# Antibody Fv designs against a mercuric ion binding protein

The target was the mercuric ion binding protein from Acetobacteraceae: MKPITRLAAALGLVLATGTMASAAEQMATLEVQNVSCVTCAPIVKRTLTRVPGVSRVAVTEGNGTATATVTFDTAKADVAALVQATTNAGFPSRAVQ

The starting Fv, numbered sequentially along each chain, was: VH: QVQLVQSGAEVKKPGSSVKVSCKASGGTFRNYNISWVRQAPGQGLEWMGWIIVIADFTNYAQKFQGRVIITADESSNTAYMELNSLKSEDTAVYYCAKSQNMYDSDTGEYSYVPLAIWGQGTMVTVSS VL: DIVLTQTPLSLPVSLGDQASISCRSSQSLVDSNGNTVLHWYLQKPGQSPKLLIYKVSNRFSGVPDRFSGSGSGTDFTLKISRVEAEDLGVYFCSQDVPFRPITFGAGTKLELK

Computed backbone of the complex, before any changes:
Amino acid sequence: MKPITRLAAALGLVLATGTMASAAEQMATLEVQNVSCVTCAPIVKRTLTRVPGVSRVAVTEGNGTATATVTFDTAKADVAALVQATTNAGFPSRAVQ
Amino acid sequence: QVQLVQSGAEVKKPGSSVKVSCKASGGTFRNYNISWVRQAPGQGLEWMGWIIVIADFTNYAQKFQGRVIITADESSNTAYMELNSLKSEDTAVYYCAKSQNMYDSDTGEYSYVPLAIWGQGTMVTVSS
Amino acid sequence: DIVLTQTPLSLPVSLGDQASISCRSSQSLVDSNGNTVLHWYLQKPGQSPKLLIYKVSNRFSGVPDRFSGSGSGTDFTLKISRVEAEDLGVYFCSQDVPFRPITFGAGTKLELK
Repeated sequence: MKPITRLAAALGLVLATGTMASAAEQMATLEVQNVSCVTCAPIVKRTLTRVPGVSRVAVTEGNGTATATVTFDTAKADVAALVQATTNAGFPSRAVQ
Repeated sequence: QVQLVQSGAEVKKPGSSVKVSCKASGGTFRNYNISWVRQAPGQGLEWMGWIIVIADFTNYAQKFQGRVIITADESSNTAYMELNSLKSEDTAVYYCAKSQNMYDSDTGEYSYVPLAIWGQGTMVTVSS
Repeated sequence: DIVLTQTPLSLPVSLGDQASISCRSSQSLVDSNGNTVLHWYLQKPGQSPKLLIYKVSNRFSGVPDRFSGSGSGTDFTLKISRVEAEDLGVYFCSQDVPFRPITFGAGTKLELK
């Protein structure tokens, strides 16, 4: 007596929807002020990397500023937490579009 | 509300070292920048250096470079300032102070201030 | 290092007087975001300094509105519209231009005549 394959198909759909329940990663871009020293960009990168939920940080220096691109887990962090971290470290920032 | 509570007064001999503690209560300690500032009796304020706790990064005033060590211990929410090779000129009250972000409703932006909240001070007397 | 020069160093007043304290900087206090990073502190006898005014003109939480700050470029002023006994003490200006040594003025002692 063979098992009903239609029940296996229903279980397959449940498994696919189960993966969509995972917390989504998001990318934010910050304009960071006070990046005016040779060690400043590394400090900004380390500060953001140590925010819980952050998985990737890229920092590009400008003229006295920097652009930080941050990938993070939305279940653990938000843009406000990223802005607060750099600002508390002495690098005021804001989210940019 | 965040408070900074410092260790008690110390009497030291010239050539020795002192290590002053600054314990933070409230808030999230790793998000603080902690500065150390001293004041000799009847004198003005003198910034010694700071630590960015989350980055474990220190910067010292040139006058103290090589004599001062500023550290932080996240497990105890405590910053430390160690001053080596003490001289009578190092007799002072030593303060810790933390940074704070303040929202500016006029600009819609945060305003960083490095010396927003101060500890009570620790008197260090250096005498033979 | 950025030098801050306060005048006067001593300011005798009667209660109810207006008081004005000047701070002059040896160089610009403008950061990369265009903010002027000049602050004012009050140290009452036997106490630690307390923040009064940040970034020229912003009153810190709990600071009475009789305190006001103004200025631009290198010249800054703290005013007290009506001095009260609790305002007596030493006033310091300070600057924190990013990633430079933080410096203070020498202080202005506000005291009764």

All structures and binding outcomes here were in silico predictions, not measurements.

## VH CDR-H3 around target N88

The first variant carried VH S111D, and predicted binding held steady. Neither serine nor aspartate kept a steady contact with the target, which may be why the added negative charge made no difference. The starting design was kept.

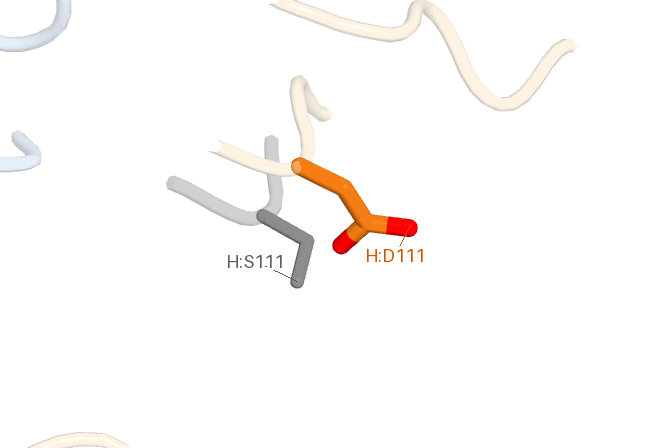
VH S111D, with the old side chain gray and the new one orange; target residues, blue in close-ups, were too distant to be drawn. Each close-up shows one of several predicted models, with close polar atoms joined by dashes; only those that persist from model to model count as bonds in the text.

After VH Y112F, the binder was predicted to match the starting design in affinity. The tyrosine had rested against target T87, N88 and G90, and phenylalanine lay against target N88, A89 and G90. Either ring covered the end of this helix, so the hydroxyl seemed dispensable here. The swap was not kept.

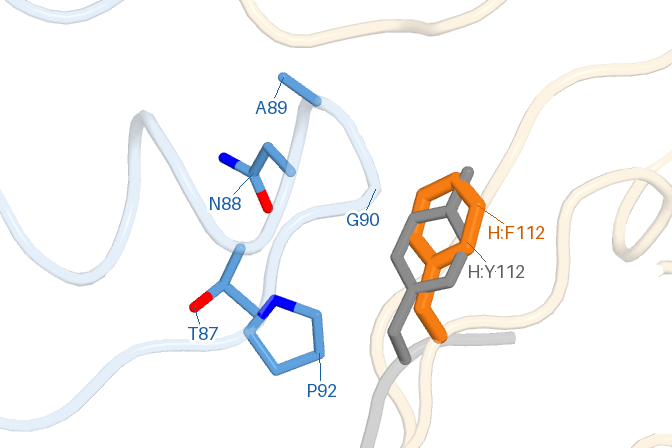
VH Y112F beside target T87, N88, A89, G90 and P92.

## VH CDR-H2 and VL CDR-L3

Against the starting design, a variant combining VH A55K, VH D56S and VL F99P likely lost on binding, by a large computed margin. The VH A55 backbone had hydrogen-bonded to target R46, which VH D56 grazed, while VL F99 lay against target C37, C40 and F91.

The variant could not be placed reliably on the target. Adding a lysine and removing an aspartate beside an arginine may have caused repulsion, and proline could hardly replace an aromatic ring on a nonpolar patch, but neither effect was isolated.

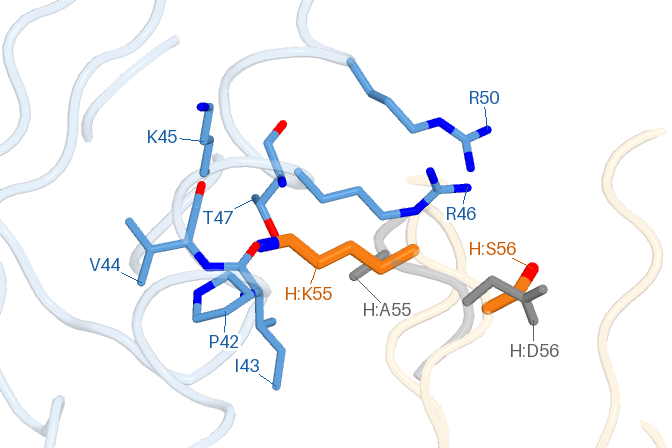
VH A55K and D56S laid onto the earlier pose, near target I43, K45, R46, T47 and R50.

The prediction for VH V53M placed it far below the starting design. Valine had only brushed target R50, yet with methionine no dependable binding pose emerged. So light a contact did not explain the loss. Possibly the compact, branched side chain supported the shape of CDR-H2 in a way that the longer methionine could not.

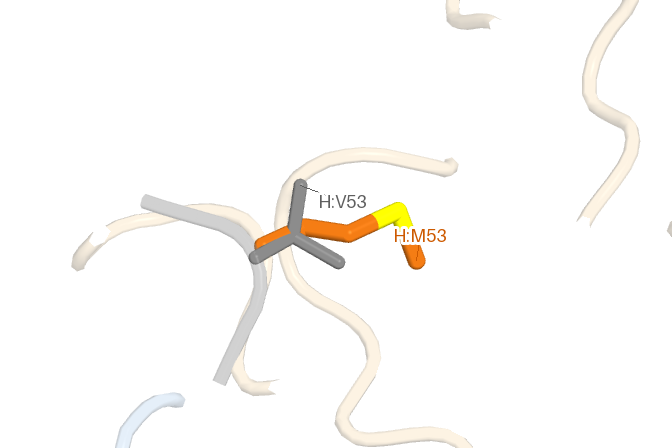
VH V53M, with no target residue near enough to be drawn.

For VH I52M, VH I54M and VL F99Y together, the predicted consequence for complex formation was a large loss. VH I52 had touched target A89, and VH I54 had fitted against target T47 and R50, with a backbone hydrogen bond to the latter. The new pose was too uncertain to read. Flexible methionines may have fitted less snugly, or the hydroxyl of VL Y99 may have suited target C37, C40 and F91 poorly.

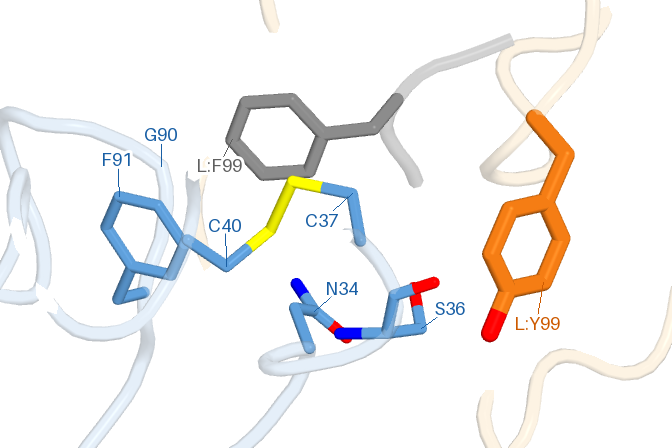
VL F99Y laid onto the earlier pose, near target N34, C37, C40, G90 and F91.

## The target strands and the CDR-H1 and CDR-L1 contacts

With VH E109F swapped in, the Fv ended up a stronger predicted binder. Glutamate had made no lasting contact, whereas phenylalanine settled against target Q33, P92, S93 and R94. These residues in and beside the strands plausibly offered the ring a surface of proline and side-chain methylene groups. Elsewhere, VH A55 gained packing against target R46. This variant became the best design so far.

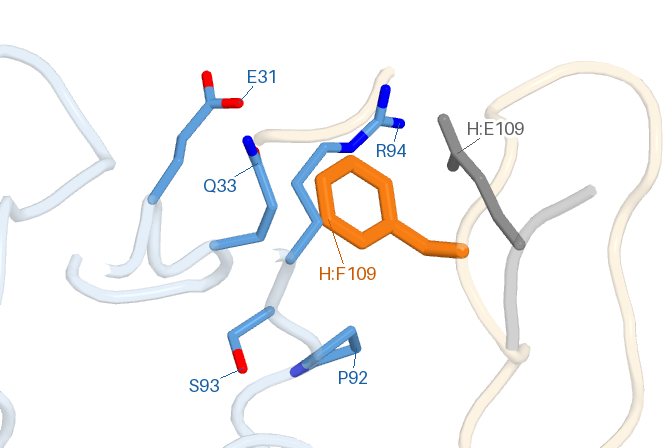
VH E109F beside target E31, Q33, P92, S93 and R94.

The takeaway for VH F109Y, VH Y112F and VL S32Y was that predicted binding held steady. VH Y109 lost the strand contacts, while VH F112 touched target N88 and G90, where tyrosine had by then reached only G90. VL S32 had hydrogen-bonded to target N34 and G64; its replacement bonded to target N63 and leaned on N63 and G64. Gains may have offset losses, and the swaps were not kept.

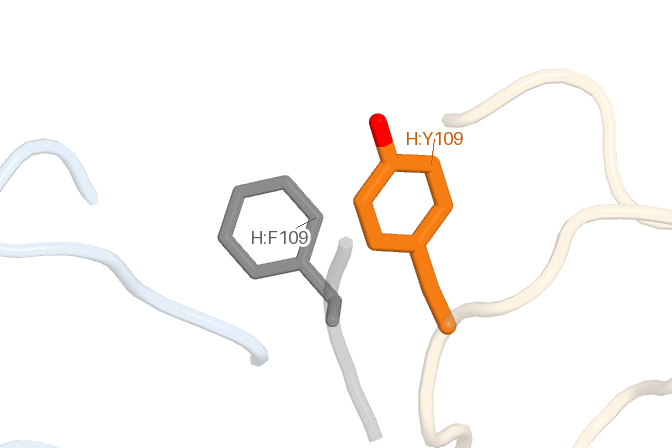
VH F109Y, with the old binder laid onto the new pose and no target residue close enough to be drawn.

After VH N33S, D56L and Y112P, expected affinity was on a par with the best design so far. Serine at VH 33 kept the hydrogen bond to the target N88 backbone but lost the bond and packing with target A89. VH L56 still skimmed target R46 and R50, and VH P112 still met target G90. VH R30 left target P52 and sat near the like charge of target R50. The three swaps seemed tolerated together, but none was carried forward.

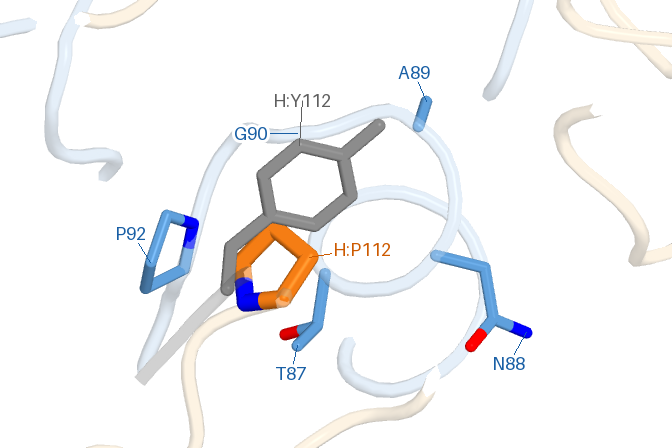
VH Y112P beside target T87, N88, A89, G90 and P92.

Against the best design so far, VH S105P likely tied on predicted binding. Neither residue held a contact with the target, and the loop apparently accepted the stiffer proline without benefit. Serine stayed.

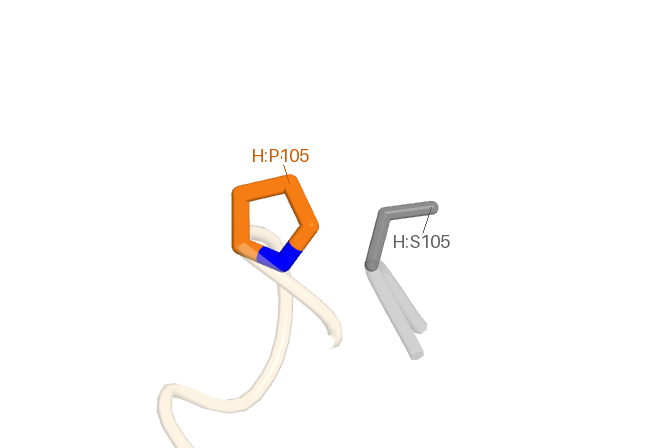
VH S105P, with no target residue within drawing range.

Modelling of VH N33G, VH A55D and VL S32P placed the variant far below the best design so far. The old residues had all made hydrogen bonds: VH N33 to the backbone of target N88 and A89, VH A55 through its own backbone to target R46, and VL S32 to target N34 and G64.

No trustworthy pose remained. Glycine could have loosened one loop and proline distorted another, while aspartate, despite its complementary charge, might not have fitted where alanine lay against target R46.

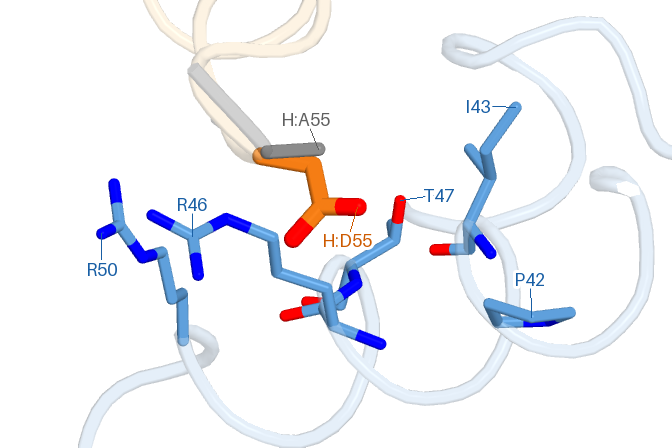
VH A55D laid onto the earlier pose, near target P42, I43, R46, T47 and R50.

For VH R30Y, VH F109V and VL S32A, the computed effect on complex formation was a loss. VH Y30 preserved the contact with target P52, but VH V109 no longer held the strands, probably being too short. VL A32, lacking a hydroxyl, gave up the hydrogen bonds to target N34 and G64 and only grazed N34. Either loss could have mattered; unlike the earlier tyrosine at VL 32, alanine brought no replacement contacts.

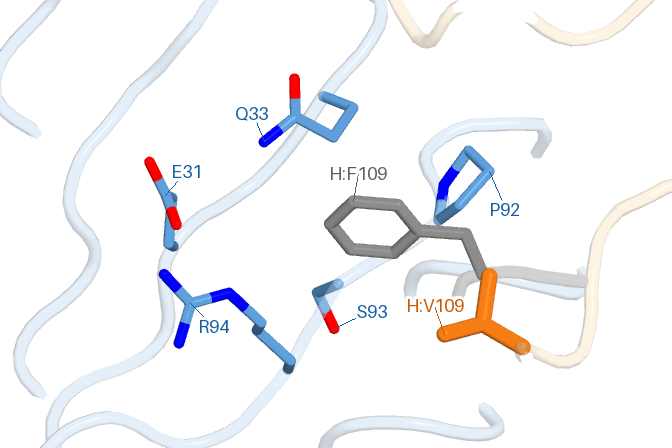
VH F109V beside target E31, Q33, P92, S93 and R94.

## The length of VH CDR-H3 and its neighbouring loops

With VH S99R, Y103S and S111D swapped in, the Fv was predicted to bind more strongly. The contacts did not explain why. VH 99 merely traded a faint touch on target N88 for one on G90, VH 103 and 111 stayed out of steady contact, and VH N33 lost its interactions with target N88 and A89.

A change in loop shape was one possibility. VH S111D alone had been neutral in the starting design, but no single swap could be credited here. All three were carried forward.

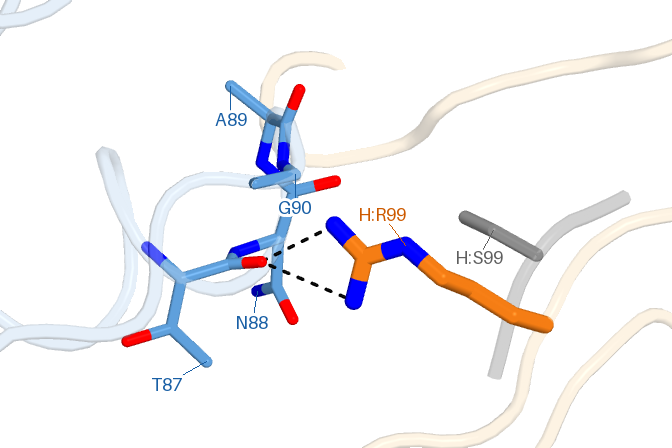
VH S99R near target T87, N88, A89 and G90.

The takeaway for VH I54Y, T107E and F109Y was that predicted binding deteriorated sharply. VH I54 had nestled against target T47, R50 and V51, VH T107 had brushed target R94, and VH F109 had covered the strand patch, now including target E31. The variant had no reliable pose. Since VH F109Y had appeared in an earlier tie, crowding by the bulky tyrosine at VH 54 was a plausible, unproven cause.

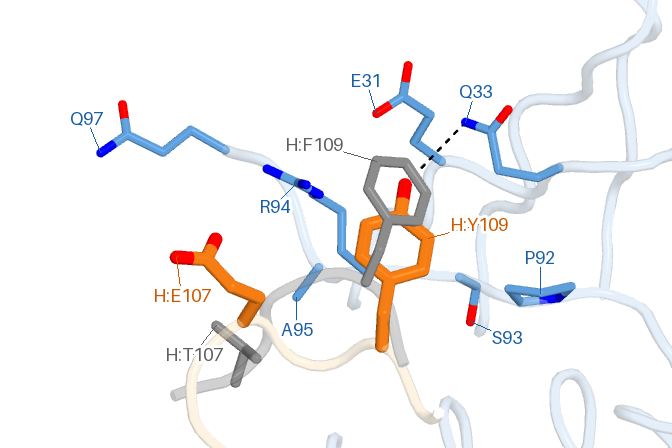
VH F109Y and T107E near target E31, Q33, P92, S93, R94 and Q97.

After VH N101P, the binder showed a predicted gain in affinity over the best design so far. Proline gave up asparagine's hydrogen bond to target N88 but still lay against that residue. Further along, the VH Y110 backbone gained hydrogen bonds to target T87 and the backbone of target S93, and VH D111 met target P92 as VH F109 left it. By restricting the backbone, proline may have favored a loop shape that allowed these bonds. The swap was kept.

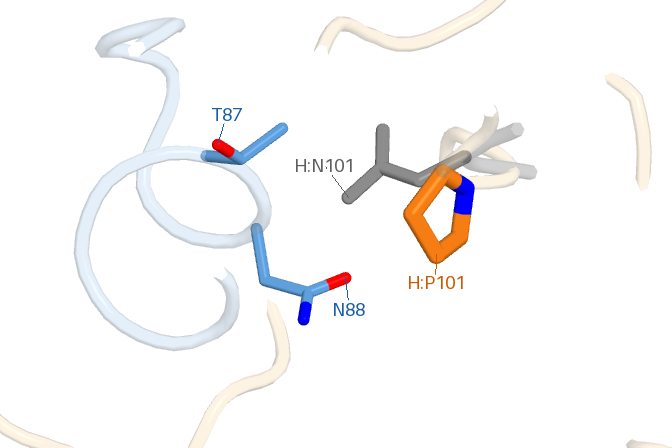
VH N101P beside target T87 and N88.

Against the best design so far, VH V53I, VH F109W and VL V37A together likely won on predicted binding. Tryptophan retained the contacts with target E31, Q33, S93 and R94 and also reached P92. Its broader ring was the most visible explanation, although the swap was not tested alone. Neither VH 53 nor VL 37 had a steady target contact before or after, and isoleucine preserved the branching that methionine had lacked at VH 53. All three swaps were kept.

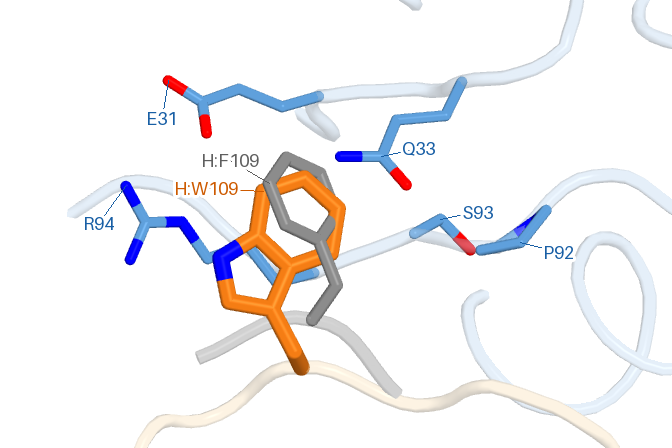
VH F109W beside target E31, Q33, P92, S93 and R94.

## VH CDR-H3 and VL CDR-L3

The prediction for VH S105P, VH W109F and VL I102T placed the variant far below the best design so far. The smaller ring at VH 109 held target Q33, S93 and R94 but lost E31 and P92. The other two positions had no steady target contact in either form, though VL F99 lost its packing against target G90. VH S105P had been neutral in an earlier background, which pointed tentatively to the other two swaps.

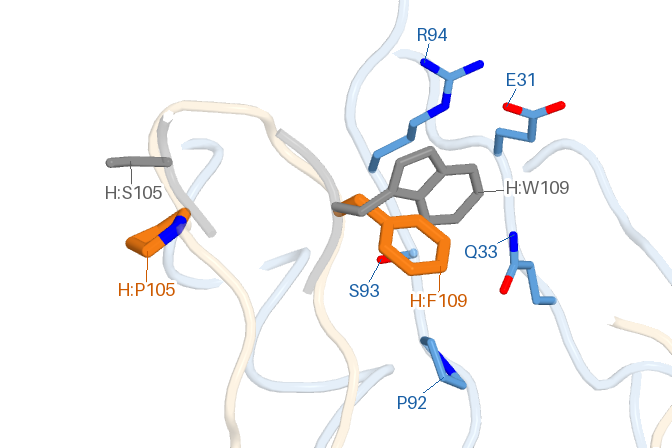
VH W109F and S105P, with target E31, Q33, P92, S93 and R94.

For VL I102T alone, the predicted consequence for complex formation was a loss. Neither side chain engaged the target, yet VL F99 again parted from target G90. The nonpolar isoleucine probably helped position CDR-L3 in a way that the smaller, polar threonine did not. The drop was milder than in the preceding variant, suggesting that the VH swaps had added to that loss. Isoleucine stayed.

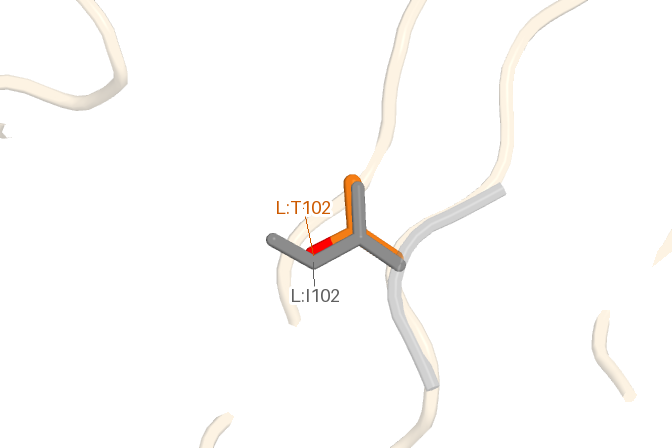
VL I102T, with no target residue close enough to be shown.

## The whole interface

The best design overall carried VH V53I, S99R, N101P, Y103S, E109W and S111D, plus VL V37A. It was predicted to bind far better than the start, with a confidently modelled interface.

Its sequence was: VH: QVQLVQSGAEVKKPGSSVKVSCKASGGTFRNYNISWVRQAPGQGLEWMGWIIIIADFTNYAQKFQGRVIITADESSNTAYMELNSLKSEDTAVYYCAKRQPMSDSDTGWYDYVPLAIWGQGTMVTVSS VL: DIVLTQTPLSLPVSLGDQASISCRSSQSLVDSNGNTALHWYLQKPGQSPKLLIYKVSNRFSGVPDRFSGSGSGTDFTLKISRVEAEDLGVYFCSQDVPFRPITFGAGTKLELK

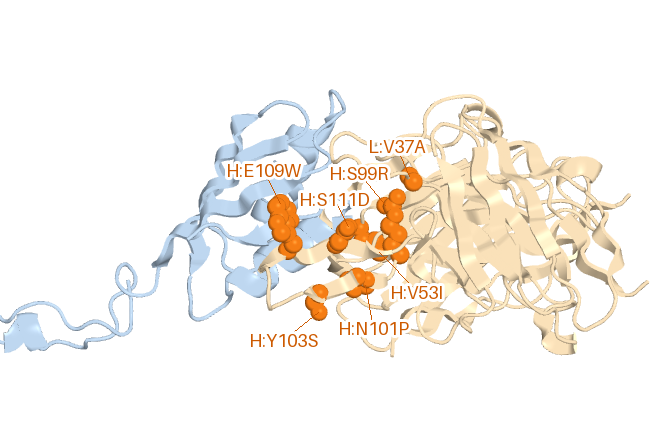
The final complex, with the target pale blue, the binder pale orange and the side chains that differ from the start as orange spheres.

The predictions favored a large aromatic side chain at VH 109, spread across target E31, Q33, P92, S93 and R94. Phenylalanine helped on its own and tryptophan featured in the best design, whereas valine and tyrosine were not seen to hold that patch. Proline was favored at VH 101, alongside backbone pairing of VH Y110 with target S93. VH D111 and Y112 covered target P92, although position 112 had tolerated other residues earlier.

On the target helices, the favored designs kept compact nonpolar residues in CDR-H2: VH I52 on target A89, VH I54 on target T47, R50 and V51, and VH A55 on target R46, with the ring of VH F57 on target I43. They also kept VL F99 against target C37, C40, G90 and F91, and polar VL N33 hydrogen-bonded to target Q33 and N34.

The predictions argued against methionine at VH 53 and threonine at VL 102, each unfavorable alone despite little or no target contact; both positions appeared to want branched, nonpolar side chains. Longer, bulkier or charged residues at VH 52, 54 and 55 and replacements for VL F99 also looked best avoided, though these were tried only in combination.